# Designing a minibinder for a bacterial peptidase domain

The target is a bacterial peptidase S24/S26A/S26B/S26C domain-containing protein. Its site is a surface of strands and loops, met by a helical, 94-residue binder.

Target sequence: MHTYSASYYASTREVHEGVMLTLPMFIESVKCGFPSPADGHQEQLELDEYLIRNPNATFLLRASGESMIGVGIYDGDLLVVDRAEQAVAGRIVIVRIYDEFTCKRLIRYNDAWWLKAENPTFKAFPIPEDAEIFGVVTRNIHDLLKA

Starting binder: FVLTEAERKAWTKRMVDRAIERLGDPNDPVAQVLRELRGLVDEMEKDLPLALDVVAIYVEHRAVQGEPIDHEAAYRRARRVLRMVRASMRRRGL

Predicted structure:
């Protein structure tokens, strides 16, 4: 299960003419009475700010393979990976193991760190001594127009 | 698995050193910028080592995949990081 292409850097494109993409966000949350103030939902959305919290620490990779399909990450998906996010238990990380990059969930089990695929055909395993965590996956983008 | 600031800077130094090795040619303009940035890591403010990490990660990832490096893109990104570092240092009187 491998794959990662760093074919471009996050936010590396020049902004032309100061135009930023702001989109209406139509919220169908119909609370009779009072919406929760803690919901934080918005009528207008700047998409890059919504998707990317730490642009200078964020890069993109392509997912390959089937090990994370249980959380909706499919082959060919674009992964938003953030170096500034803390790699705490429960987060999905990009990790290098023996010159291979892979995407796994980081878990804490029996006072040790383990890596878990989100696919039942793969077994969790203890994090290898030489493993390096390269960042936290914060988003995946799946192209639903592909057949 | 959270790293302290010192541990993150140590990681950045190792990754930059590895990226320079992967590039191979000491006269490579990307390697030259990375060496300059390498010497500044300890002076970088909180998030700037993370921006340098992204350049080093790109080089490492391409090398692991056996894929060619887009040297022009890597150079532009490294130069952008260098400008950010220099601006930060000037604001602090360094």
């Amino acid at each position: 299960m491998h794959t990662y292409s760093a074919s471009y850097y996050a936010s590396t494109r020049e902004v032309h003419e100061g135009v930023m993409l702001t989109l209406p966000m139509f919220i169908e949350s119909v609370k009779c009475g009072f919406p929760s103030p803690a919901d934080g939902h918005q009528e207008q959305l700047e998409l890059d700010e919504y998707l990317i919290r730490n642009p200078n620490a964020t890069f993109l990779l392509r997912a390959s393979g089937e090990s994370m399909i249980g959380v909706g990450i499919y082959d060919g998906d674009l992964l938003v990976v953030d170096r500034a996010e803390q790699a705490v238990a429960g987060r999905i990380v990009i990790v290098r193991i023996y010159d291979e990059f892979t995407c796994k969930r980081l878990i804490r089990y029996n006072d040790a760190w383990w890596l878990k695929a989100e696919n039942p055909t793969f077994k969790a395993f203890p994090i290898p001594e030489d493993a390096e965590i390269f960042g936290v996956v914060t988003r995946n983008i799946h192209d639903l127009l592909k057949a | 698995f959270v790293l302290t600031e010192a541990e993150r800077k140590a990681w950045t130094k190792r990754m930059v050193d590895r990226a320079i090795e992967r590039l191979g040619d000491p006269n490579d303009p990307v390697a030259q910028v990375l060496r300059e940035l390498r010497g500044l890591v300890d002076e970088m403010e909180k998030d700037l080592p993370l921006a340098l990490d992204v350049v080093a990660i790109y080089v490492e990832h391409r090398a692991v995949q056996g894929e060619p490096i887009d040297h022009e893109a890597a150079y532009r990104r490294a130069r952008r990081v260098l400008r950010m570092v220099r601006a930060s240092m000037r604001r602090r009187g360094l």

All structures and outcomes here come from computational predictions of the interface, not from measurements. Each candidate adds binder mutations to the parent sequence, the best design so far.

## Binder helices 3 and 4

How would H61->W/R77->M change the binder's engagement with the target?

Result: Predicted engagement is about the same, so the parent sequence stays. In helix 3, H61 hydrogen-bonds to the backbone of target Y4 and A6. Tryptophan gives up those bonds but still packs against target S5, L61 and F101. In helix 4, M77 loses arginine's contact with target Y9.

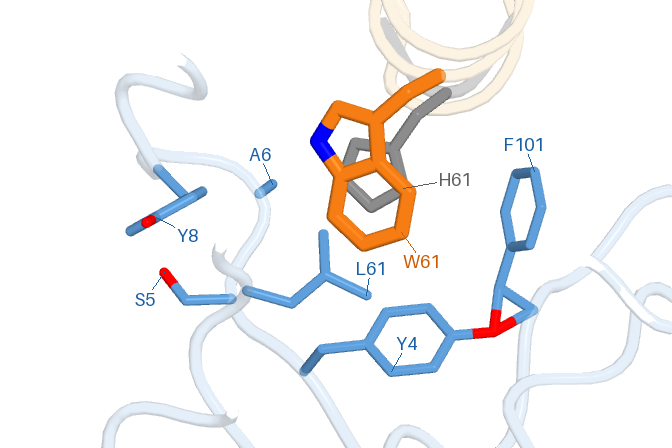
H61->W near target Y4, A6, L61 and F101, with the old side chain gray, the new one orange and target residues blue. Throughout, dashed lines are the polar contacts of just the one model drawn; some don't hold up in repeat predictions, and the text doesn't count them.

On a budget that covers only improvements, does A51->Q/A73->I qualify?

Result: It doesn't; predicted binding goes down. A51 in helix 3 rests against target N56, and A73 in helix 4 grazes target Y9. The larger side chains may crowd the interface, but the candidate cannot be placed reliably, so the cause is uncertain.

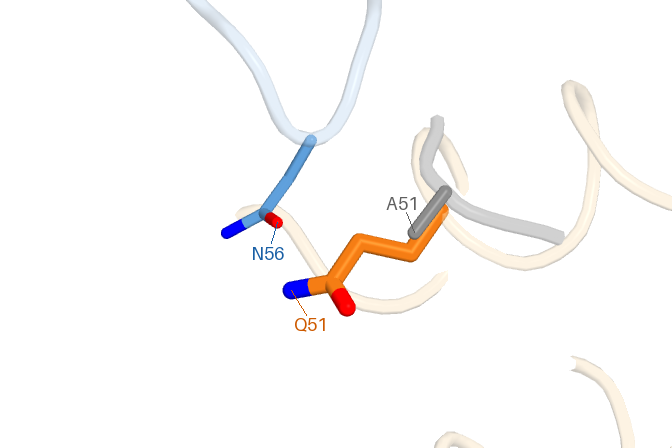
A51->Q beside target N56.

Before H61->G goes on the order sheet, does it hurt binding?

Result: Yes, modelled binding suffers. Glycine loses histidine's hydrogen bonds and only brushes target A6 and F101, while binder V64 also loses its packing on F101. This spot probably needs a side chain to fill it.

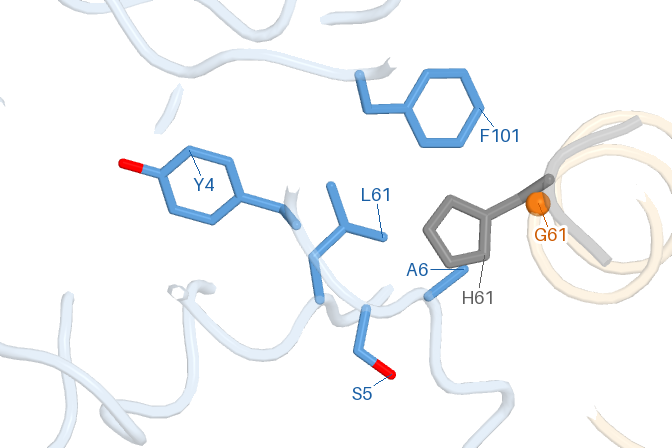
H61->G with target Y4, A6, L61 and F101.

Is the H61->I candidate a stronger binder?

Result: Yes, it is predicted to be stronger and becomes the parent sequence. Isoleucine gives up the backbone hydrogen bonds and packs against target Y8, L61 and F101. Considering glycine and tryptophan too, a compact hydrophobic fit seems to matter more here than hydrogen bonding or sheer size.

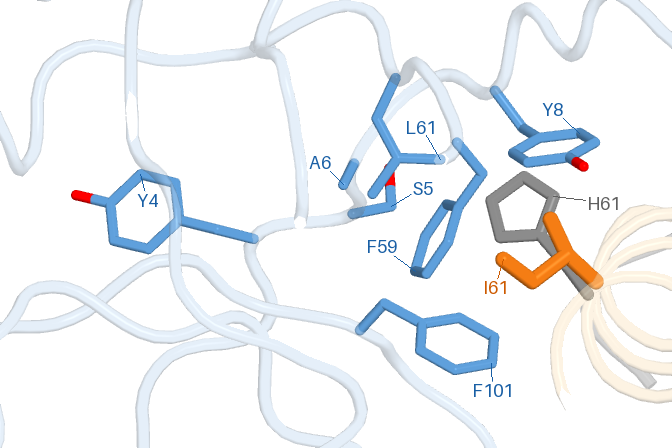
H61->I among target Y8, L61 and F101.

## Around target R83 and the binder's N-terminus

Would W11->Q/L50->N bind better or worse than the parent sequence?

Result: Better, by prediction, and both mutations carry forward. In helix 1, W11 packs on target R83 and F134, whereas Q11 hydrogen-bonds to R83. In helix 3, L50 touches target A84, whereas N50 lies against A57 and R83. Binder R14 also gains a salt bridge to target E132. Polar amides may suit the charged R83, though neither mutation is tested alone.

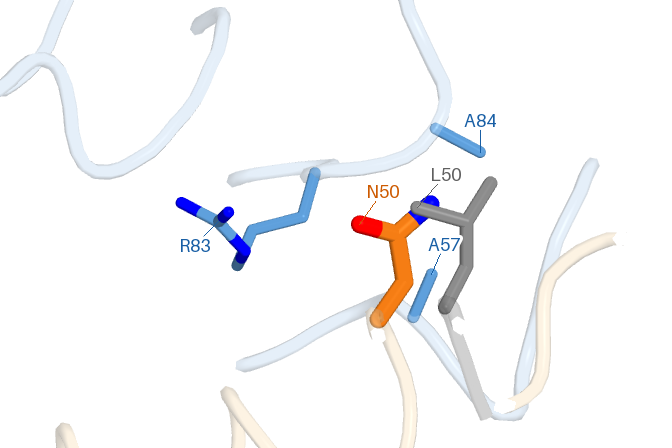
L50->N near target A57, R83 and A84.

Tighter or looser binding after F1->M?

Result: Looser, in the model. Both residues, in the N-terminal loop, make a backbone hydrogen bond with target A87 and pack on target W113, I127 and I133. Unchanged partners leave the loss unexplained, though a rigid ring may fit this hydrophobic patch better than flexible methionine.

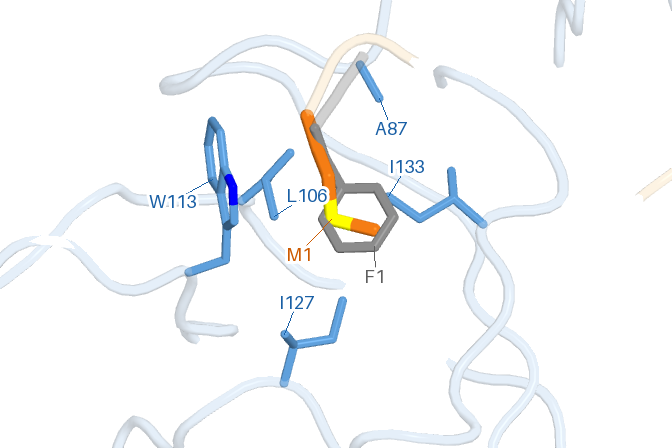
F1->M with target A87, W113, I127 and I133.

How would D47->Y/I57->L change engagement?

Result: It greatly weakens predicted engagement. Both sit in helix 3. D47 skims target N54 and A84, while Y47 finds no lasting partner. L57 keeps target F59 and F134 but trades R83 for F101. The binder shifts, and its I61 loses contact with target F134. Isoleucine's branching may help seat the helix, but either mutation could be responsible.

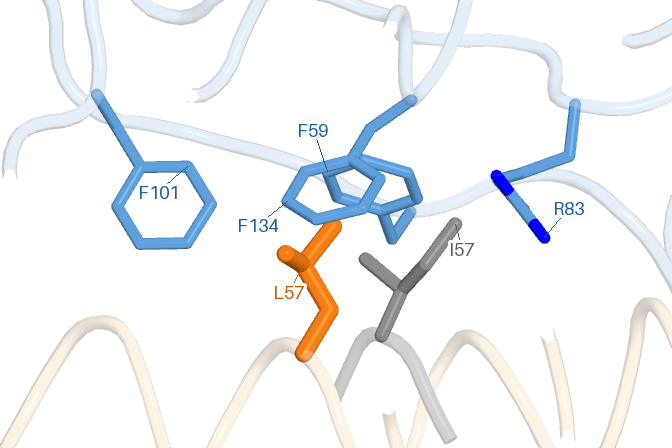
I57->L among target F59, R83, F101 and F134.

## Binder helix 1 and the loop after helix 3

If only improvements are worth funding, does E67->L qualify?

Result: It doesn't; computed binding is flat, and the mutation is not kept. E67, in the loop, has no stable target contact, and leucine merely grazes target S5, probably burying too little surface to matter.

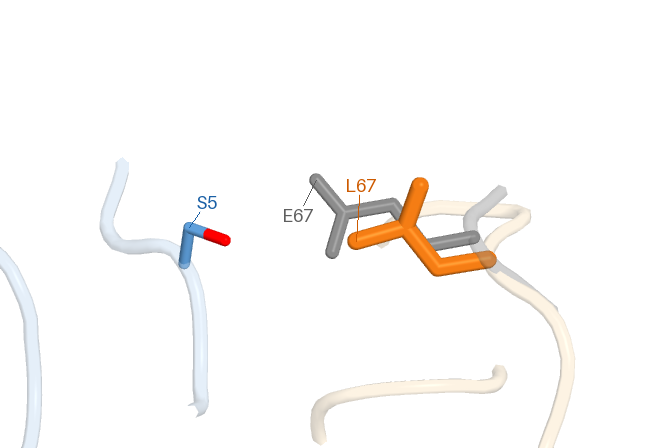
E67->L near target S5.

Would ordering R18->E mean giving up some binding?

Result: Yes, binding is expected to suffer. R18 in helix 1 forms a salt bridge with target E132 and packs on target R96 despite their shared charge. Glutamate keeps neither contact, and E132 may repel it. A new salt bridge from binder R80 to target E14 apparently does not compensate.

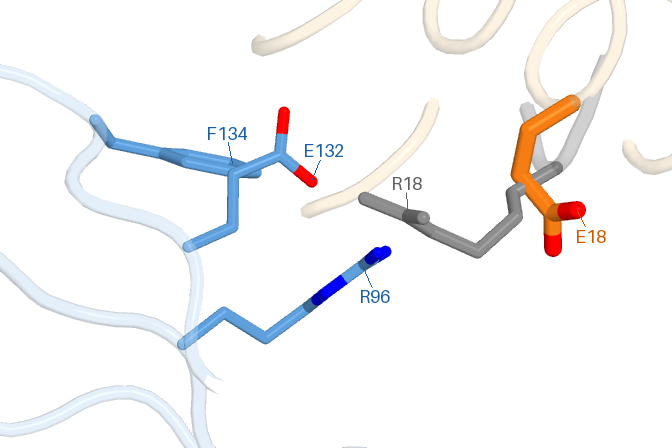
R18->E with target R96, E132 and F134.

Does E7->Q make a stronger binder?

Result: No, it is predicted to bind about as well, so the parent sequence stands. Neither residue at this helix 1 position touches the target consistently, which likely explains why removing the charge matters little.

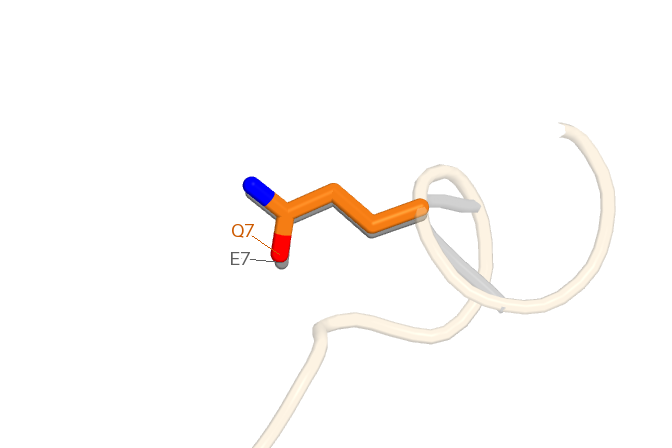
E7->Q, with no target residue close enough to show.

Would R22->K bind better or worse than the parent sequence?

Result: Neither; the prediction is about the same, and R22 stays. This helix 1 arginine forms a salt bridge with target D99 but sits near the positive target R96. Lysine engages neither, so lost attraction and relieved repulsion may cancel.

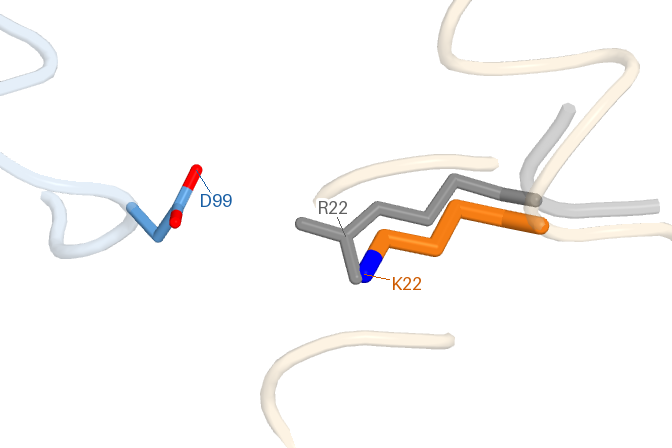
R22->K near target D99.

Tighter or looser after R8->S/T12->S?

Result: Tighter, as modelled, and this becomes the parent sequence. In helix 1, R8 lies close to target R83, like charge against like. T12 and both serines make no persistent target contact. Binder Q11 now packs on target E132, and binder Q65 on target Y4. Relief of repulsion is plausible, but the mutations are not tested separately.

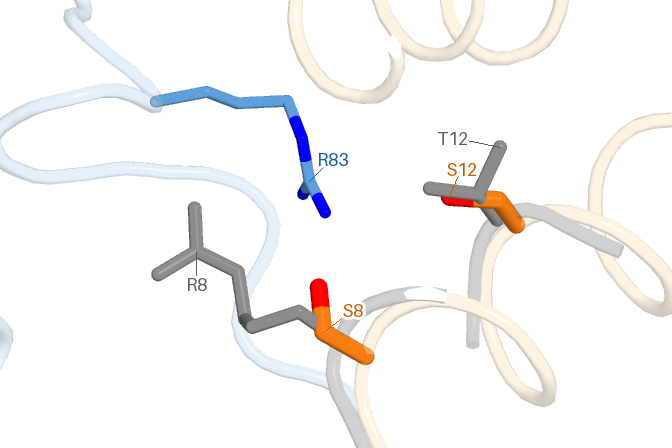
R8->S/T12->S with target R83.

How would R18->K change engagement?

Result: Predicted engagement weakens sharply. Lysine remains near target R96 without packing on it, and pairs with target D99 instead of E132. Binder I61 also loses target F134. Positive charge alone seems insufficient; arginine's reach and flat guanidinium group may be needed. The contacts do not clearly explain why lysine is so costly.

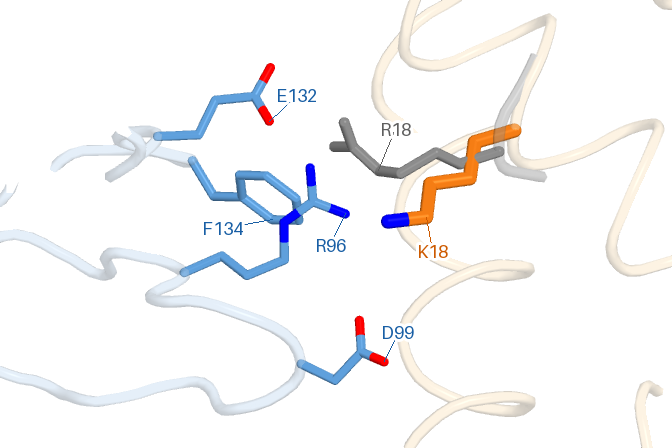
R18->K among target R96, D99, E132 and F134.

## The binder's N-terminus with more distant positions

Does F1->M/E67->L earn a place in a budget reserved for improvements?

Result: It doesn't; computed binding falls. M1 keeps phenylalanine's partners, and position 67 has no lasting contact either way. Elsewhere, binder Q11, Y58 and Q65 lose packing on target E132, Y8 and Y4, respectively. The earlier single mutations point to methionine as the likelier cause.

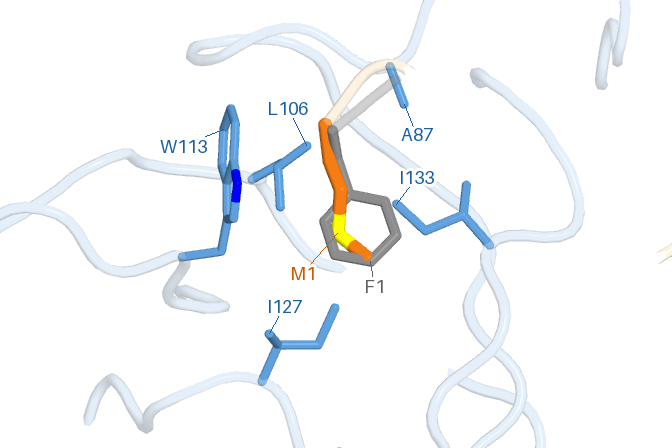
F1->M from this pair, with target A87, W113, I127 and I133.

Before F1->M/V59->I is ordered, does it hurt binding?

Result: Yes, predicted binding drops. M1 again keeps the same partners, while position 59 in helix 3 stays clear of the target as either residue. Binder Q11, I61 and Q65 lose packing on target E132, A6 and Y4, respectively. Methionine is again the likelier cause, though V59->I is not tested alone.

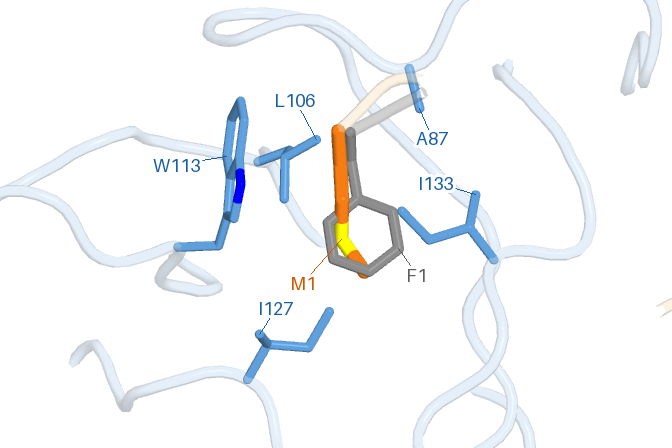
F1->M from this pair, beside target A87, W113, I127 and I133.

## What this target wants

The best design carries R8->S/W11->Q/T12->S/L50->N/H61->I. It is predicted to bind far better than the starting design, with a confidently modelled interface.

Final binder: FVLTEAESKAQSKRMVDRAIERLGDPNDPVAQVLRELRGLVDEMEKDLPNALDVVAIYVEIRAVQGEPIDHEAAYRRARRVLRMVRASMRRRGL

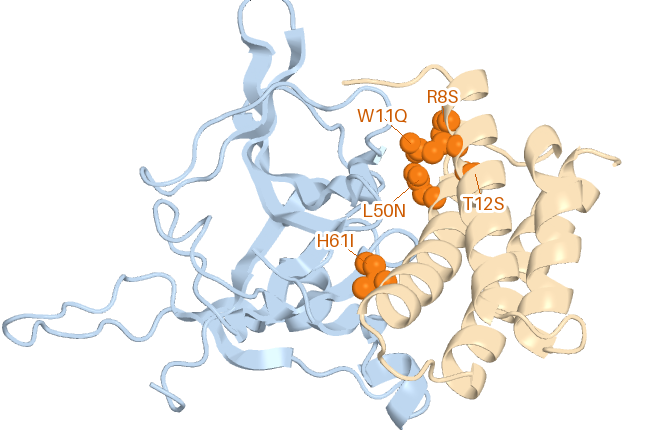
The final complex, with the target pale blue, the binder pale orange and side chains that differ from the start as orange spheres.

The predictions favor a hydrophobic core on binder helix 3, with V54, I57, I61 and V64 covering target F59, F101 and F134. Position 61 does best with compact, branched isoleucine. At position 1, phenylalanine is preferred against target W113, I127 and I133.

Around that core, they favor arginine at binder position 18, paired with target E132, while binder D53 and E60 form salt bridges with target R83 and R96. Amides at 11 and 50 are favored as a pair, as are serines at 8 and 12. Binder positions 7, 22 and 67 tolerate the substitutions tried.

The predictions argue against glycine at 61, methionine at 1, lysine or glutamate at 18, and the combinations A51->Q/A73->I and D47->Y/I57->L.